# Mutating a minibinder against a Sel1 repeat protein

The target, a Sel1 repeat family protein from Pseudomonadota: MRFVRNHRALLALSGAAALLTLAGPAAAGVEEAVKAMQAGDTATAEKELQVLVKERDPRAQFFAGLYIYGNPDSKFYDPNKATPMLLDAAERGYVPAMLPIAGAYAEGKGVPKSLSEAYKWVAIAERWHGPVTPQVYEQLVREMKPDEIEKAKAAAAAYTFKTK

The starting minibinder, 63 residues long: MKTLRKIYESALSGKSLKSKDKKKIYKYMARILLNYDDDPDSSYSEEEKIVFFLLFLLFFSPF

Folding the sequences together gives this model.
Amino acid sequence: MRFVRNHRALLALSGAAALLTLAGPAAAGVEEAVKAMQAGDTATAEKELQVLVKERDPRAQFFAGLYIYGNPDSKFYDPNKATPMLLDAAERGYVPAMLPIAGAYAEGKGVPKSLSEAYKWVAIAERWHGPVTPQVYEQLVREMKPDEIEKAKAAAAAYTFKTK
Amino acid sequence: MKTLRKIYESALSGKSLKSKDKKKIYKYMARILLNYDDDPDSSYSEEEKIVFFLLFLLFFSPF
């Protein structure tokens, strides 16, 4: 019972319009940005990703948010840019972005600190078969009250992804 | 991967992530993105789960 959430779950939730736009230059542009980073050319990678990030391509948001703007060792480091783009991707059902955004909430990087929001995003990721381990929950619950945990669980169970 | 496992075990013991280890975590993440398998029968490998736990810690950053 294997499930790959990144493309098919997002496409299914997005409907027919997502099918029409998915097969385009967006996938090629992310691959080119990764190749530029592998060659050590961070500036070209950032430039290649700008259009796709503005178009809200979830893979571009994930890569740019983590590797370019969310990486303290990057000369483009800016958590106030990184976290909103990761959050937008997560809110639209892009499962890989959910664990980094949970971490951002847990520490208050680019968003106000909230362990409840962090827990909520971990629970959403787990519900959609994301790469959640018990150790992620253990990191959060040692600082949370039981009623905070129950509210976060309820919010995760009620959560519906944005369609646009 | 032996190097990724060592970083994981160090993080579980409460040690800070070194700058060189953070660079390796981001490198592994890039490989996951480039080699993404959209087969509906696929699941996250143990290595991928470790990478995502470490990414969570980088943003959770008690280190």
């Amino acid at each position: 019972m294997r499930f790959v959430r990144n493309h098919r779950a997002l496409l299914a939730l997005s409907g027919a319009a997502a099918l029409l736009t998915l097969a385009g230059p967006a996938a090629a542009g992310v691959e080119e940005a990764v190749k530029a980073m592998q060659a050590g050319d961070t500036a070209t990678a950032e430039k290649e990703l700008q259009v796709l990030v503005k178009e809200r391509d979830p893979r571009a948001q994930f890569f740019a948010g983590l590797y370019i703007y969310g990486n303290p060792d990057s000369k483009f480091y800016d958590p106030n840019k990184a976290t909103p783009m990761l959050l937008d991707a997560a809110e639209r059902g892009y499962v890989p972005a959910m664990l980094p955004i949970a971490g951002a909430y847990a520490e208050g990087k680019g968003v106000p600190k909230s362990l409840s929001e962090a827990y909520k995003w971990v629970a959403i990721a787990e519900r959609w078969h994301g790469p959640v381990t018990p150790q992620v929950y253990e990191q959060l619950v040692r600082e949370m009250k039981p009623d905070e945990i129950e509210k976060a669980k309820a919010a995760a169970a009620a959560y519906t992804f944005k369609t646009k | 991967m032996k190097t990724l496992r060592k970083i994981y075990e160090s993080a579980l013991s409460g040690k800070s992530l070194k700058s060189k280890d953070k660079k390796k975590i981001y490198k592994y993440m890039a490989r996951i993105l480039l080699n993404y398998d959209d087969d509906p029968d696929s699941s996250y490998s143990e290595e991928e789960k470790i990478v995502f736990f470490l990414l969570f810690l980088l943003f959770f950053s008690p280190f």

The site was a largely helical, hydrophobic surface. The binder's helix 2 lay against target V34, F62, F63, L66 and Y67, while helix 3 crossed the target stretches from P96 to A106 and P131 to L140. Nothing was assayed: all structures and effects on binding were computed. Each variant was made from the best design so far, called the reference, and compared with it.

1. The predicted outcome of L33W in helix 2, with D39I in the following loop, was no real change in binding. W33 kept leucine's contact with target F62 but traded target R59 and F63 for P96, while I39 made a backbone hydrogen bond to target R2. Gains and losses may have cancelled, and neither mutation was kept.

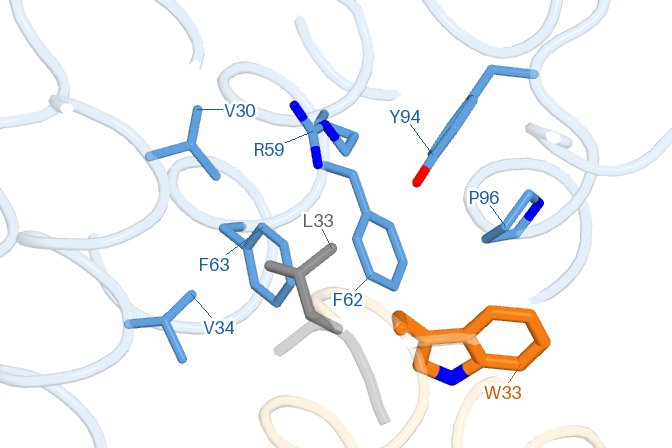
L33W near target R59, F62, F63 and P96, with the old side chain gray, the new one orange and target residues blue. Dashes in these pictures mark polar contacts in a single prediction; the text goes by what most predictions agree on, which may be fewer bonds.

2. L55I, in helix 3, was predicted to strengthen binding. Leucine had rested against target L66; isoleucine also reached target P100. The two are equal in size, so branching nearer the backbone presumably fitted this nonpolar patch better. This variant became the reference.

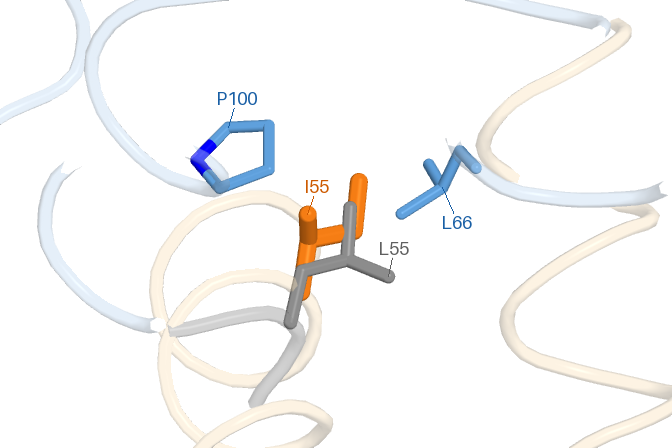
L55I beside target L66 and P100.

3. In the model, R31D in helix 2 left the binder holding about as tightly. Arginine had no steady partner, whereas aspartate hydrogen-bonded to target Q38. Nearby, binder M29 and A30 lost hydrophobic contacts, perhaps offsetting that bond. The reference stood.

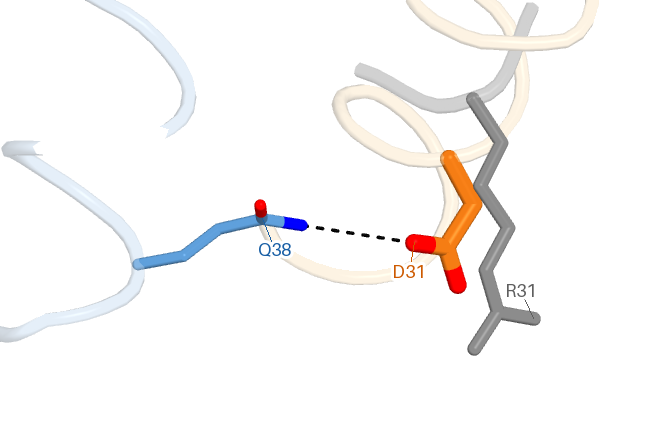
R31D with target Q38.

4. The computed outcome of F59Y, in helix 3, was a loss of binding. Phenylalanine had nestled among target L66, L86, P100, G103 and A104. Tyrosine hydrogen-bonded to the backbone of target G65 and G70, but left target L86, P100 and A104 as the binder shifted. Satisfying the hydroxyl apparently drew the ring from its hydrophobic seat, and F59 was retained.

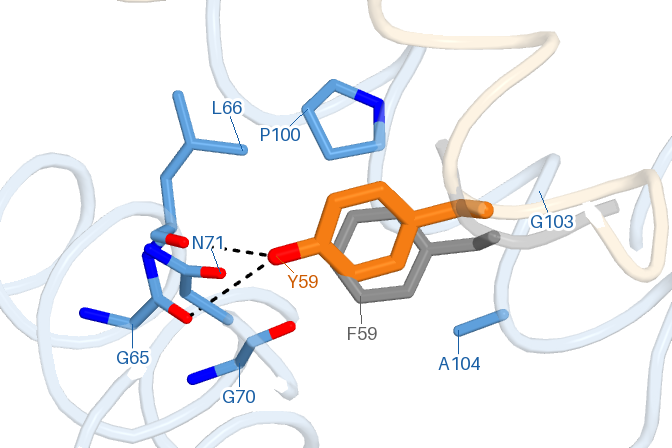
F59Y among target G65, L66, G70, P100 and G103.

5. F52Y, also in helix 3, weakened predicted binding. The ring stayed against target P96, L99 and P131 but lost target F62, and the binder moved. Burying a hydroxyl without a partner is costly, which may explain the result in these nonpolar surroundings. The mutation was dropped.

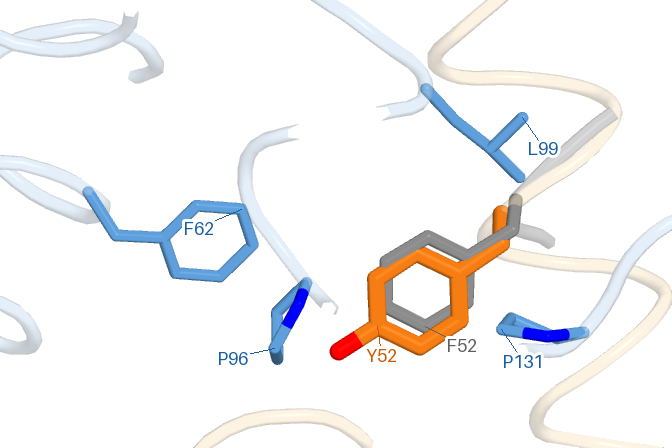
F52Y with target F62, P96, L99 and P131.

6. Together, Y26I in helix 2, D38V in the loop and F56L in helix 3 left the modelled binding far weaker. I26 kept target Y67 but lost target L66 and N71, and V38 exchanged a hydrogen bond to target H7 for contact with target L22. F56 had lain among target A102, G103, V136, Q139 and L140; in the shifted complex, L56 reached only target L99. The blame could not be apportioned, and all were discarded.

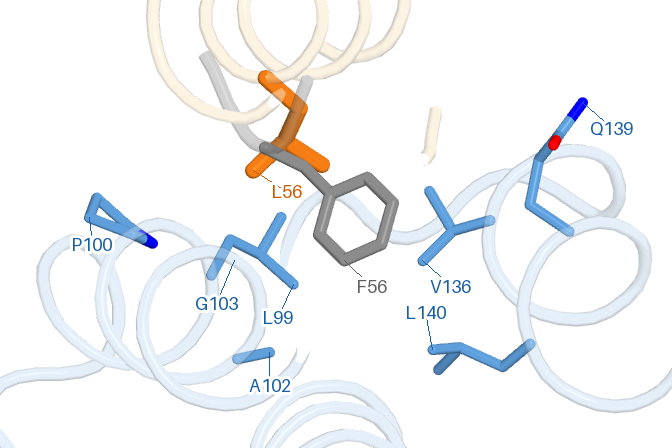
F56L near target L99, G103, V136 and L140.

7. The predicted outcome of F56S alone was a large loss of binding. Serine, like leucine before it, touched only target L99, and the binder again moved. This suggested that a large ring was needed to span the target helices carrying G103 and V136. F56 stayed.

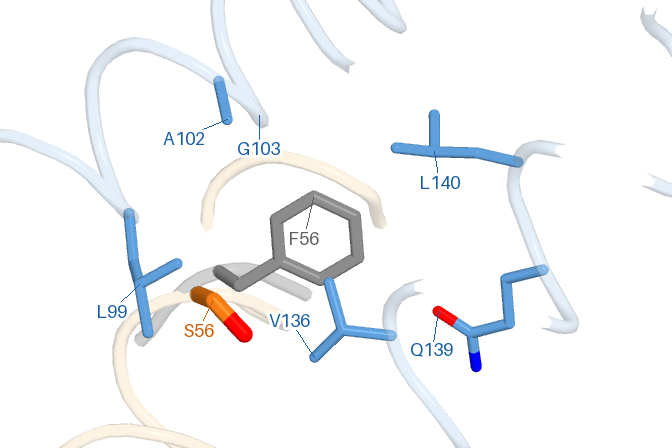
F56S with target L99, A102, V136 and Q139.

8. E48Q and I55K in helix 3, with S61D in the tail, greatly weakened predicted binding. Previously, E48 had grazed target R2 and P131, I55 had met target L66 and P100, and S61 had made a backbone hydrogen bond to target E107. The variant could not be placed reliably, so its contacts were unknown. A charge in the hydrophobic seat of I55 was a plausible but unisolated cause. None was kept.

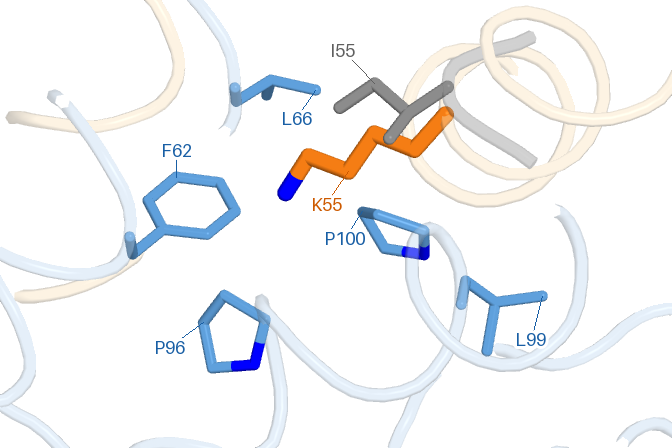
I55K near target F62, L66 and P100.

9. Y44D, in the loop, was expected to leave the binder holding about as tightly. Tyrosine had leaned on target R2, G130 and P131, while aspartate found no lasting partner. Those contacts seemed dispensable, although a hydrogen bond gained between binder S19 and target D73 may have compensated. The reference was unchanged.

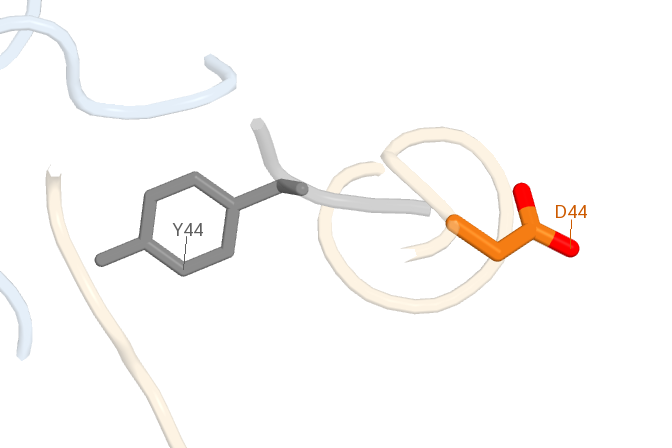
Y44D, with the old binder overlaid on the new pose and no target residue near enough to draw.

10. The modelled outcome of F59T was a loss of binding. Threonine retained target P100 and G103 but no longer reached target L66, L86 or A104. Taken with F59Y, this suggested a pocket that favored both bulk and a nonpolar surface. Phenylalanine remained.

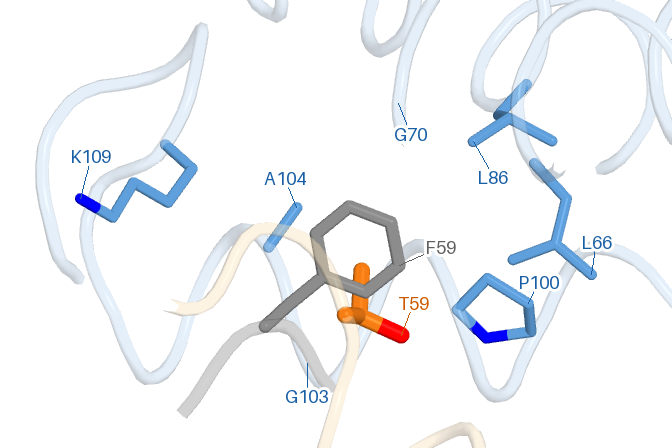
F59T among target L66, L86, P100, G103 and A104.

11. A30M in helix 2, with D37N and S43A in the loop, strengthened predicted binding. A30 had touched target V34 and M37; the longer methionine spread across target V34, Q38, F63 and Y67, adding a backbone hydrogen bond to that tyrosine. Both loop positions only brushed the target's N-terminal region, before and after. Fuller hydrophobic packing was a reasonable explanation, though no variant isolated it. All three mutations entered the reference.

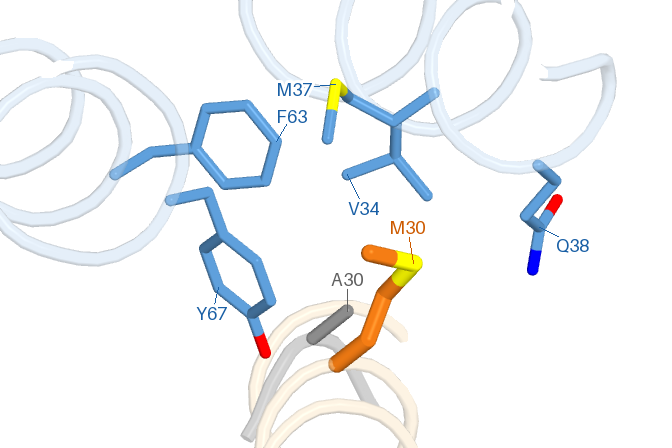
A30M with target V34, M37, Q38, F63 and Y67.

12. By prediction, Y26R left the binder holding far less tightly. Tyrosine had lain against target L66, Y67 and N71. Arginine kept a backbone hydrogen bond to target Y67 and formed a salt bridge with target D73, but gave up the packing, and the binder shifted. The charge pair apparently could not repay that loss here, and the variant was set aside.

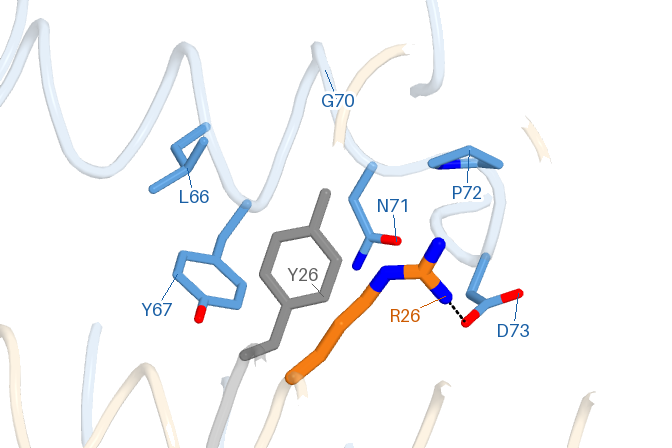
Y26R near target L66, Y67, N71 and D73.

13. The computed outcome of Y36I, in the loop, was a gain in binding. Tyrosine had touched target F3 and V4, whereas isoleucine had no consistent partner, so the local contacts did not explain the gain. Helix 2 may have settled differently, since binder K23, M29 and M30 picked up target D73, L66 and M37, respectively. Y36I was carried forward.

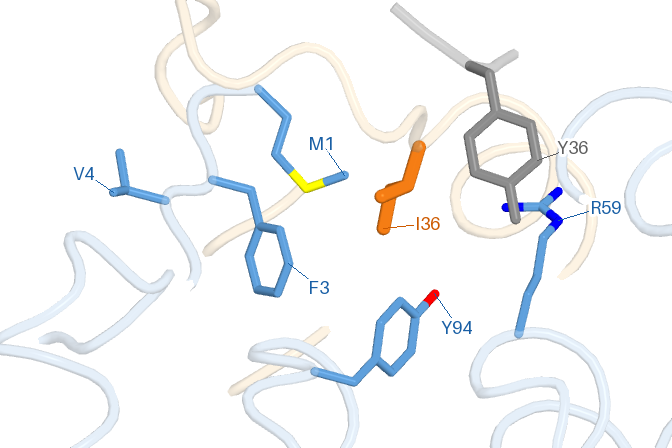
Y36I with target M1, F3, V4, R59 and Y94.

14. L58Y, in helix 3, was predicted to weaken binding greatly. L58 had made a backbone hydrogen bond to target K109; tyrosine made no steady contact, and helix 2 lost some packing. Because that bond involved the main chain, the bulkier side chain presumably acted indirectly, though the size of the loss remained unexplained. L58 was retained.

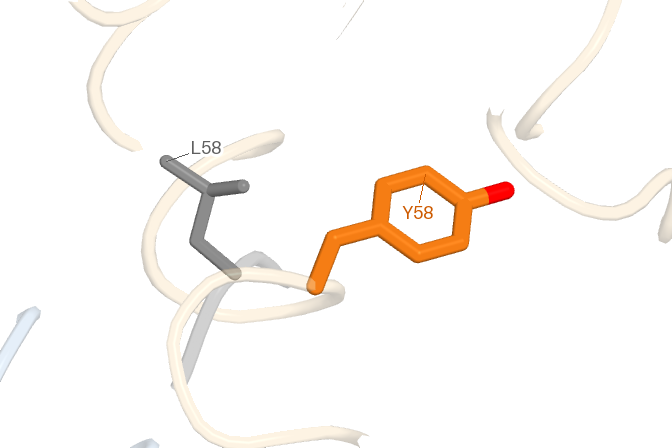
L58Y, with no target residue within drawing distance.

15. L33V, L58K and F59H together left the modelled binding far weaker. In the reference, L33 had touched target F62 and F63, L58 had bonded to target K109, and F59 had filled its pocket. No dependable arrangement emerged for the variant. A polar histidine in that pocket fitted the earlier losses with tyrosine and threonine, but either accompanying mutation could have contributed. The reference stood.

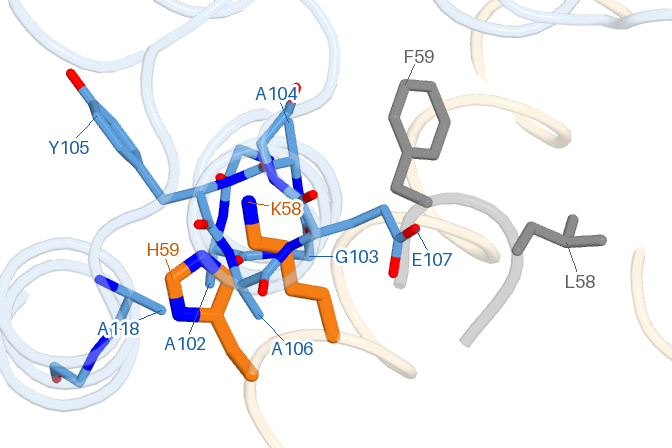
F59H and L58K, overlaid on the reference pose, near target G103, A104, A106 and E107.

16. The predicted outcome of Y26R with M29S, both in helix 2, was a gain in binding. R26 lost tyrosine's contact with target L66 and its bonds to target Y67 and G70, but lay along target Y67 and N71, hydrogen-bonding to the latter. S29 replaced methionine's packing against target L66 and Y67 with a hydrogen bond to that tyrosine. Y26R had fared badly alone, so the small serine perhaps made room for arginine, although the reference had also acquired Y36I since then. Both mutations were kept.

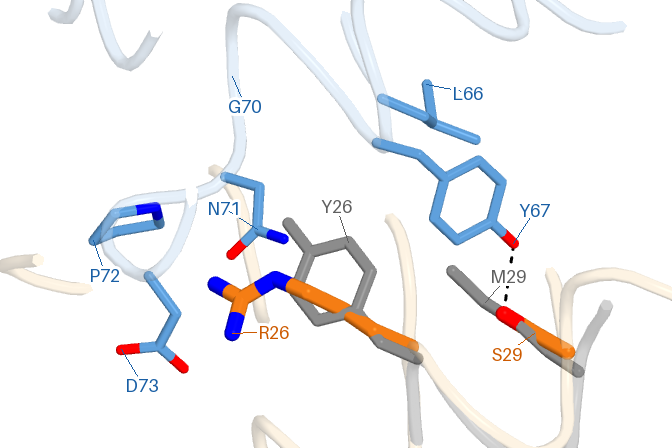
Y26R and M29S beside target L66, Y67, N71 and D73.

17. L12K in helix 1, with R31D and the reversion I36Y, weakened predicted binding. K12 still touched target Q135, and D31 hydrogen-bonded to target Q38, as R31 did in this reference. Y36 met target P96 and P131 where isoleucine had met target R2, while binder K49 lost target P131 and binder F52 lost target F62. The result agreed with the earlier preference for I36, but did not isolate it. None was adopted.

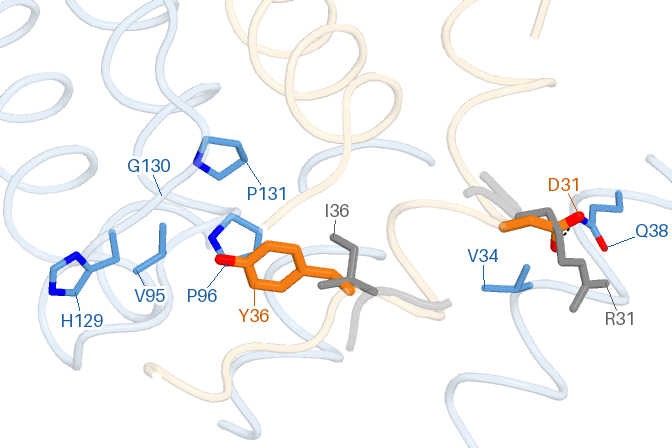
I36Y and R31D with target Q38, P96 and P131.

The best design was variant 16, which carried Y26R, M29S, A30M, Y36I, D37N, S43A and L55I. It was predicted to bind far better than the start, with a confidently modelled interface.

Its sequence: MKTLRKIYESALSGKSLKSKDKKKIRKYSMRILLNINDDPDSAYSEEEKIVFFLIFLLFFSPF

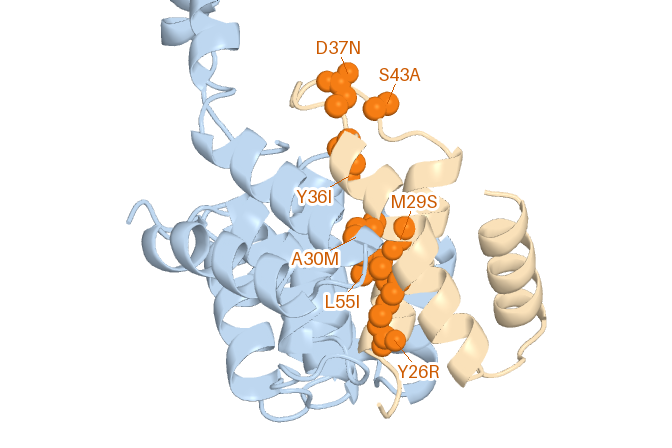
The whole final complex, with the target pale blue, the binder pale orange and side chains that differ from the start as orange spheres.

Against this target, the predictions favored a hydrophobic face on binder helix 3: F52 against target F62 and P96, F56 between target G103 and V136, and F59 among target L66, L86 and A104. Phenylalanine outperformed every replacement tried at those positions, and isoleucine suited binder position 55 better than leucine. On helix 2, they favored a long nonpolar M30 near target V34 and Y67, and the polar pair R26 and S29 bonding to target N71 and Y67, though these gains all came from combined mutations. In the loop they preferred isoleucine to tyrosine at binder position 36 and tolerated losing binder Y44. They argued against adding hydroxyls to binder F52 or F59, shrinking binder F56 or F59, making L58Y or Y26R alone and, less certainly, placing a charge at binder position 55. New hydrogen bonds or salt bridges did not rescue variants whose anchoring hydrophobic contacts had been displaced.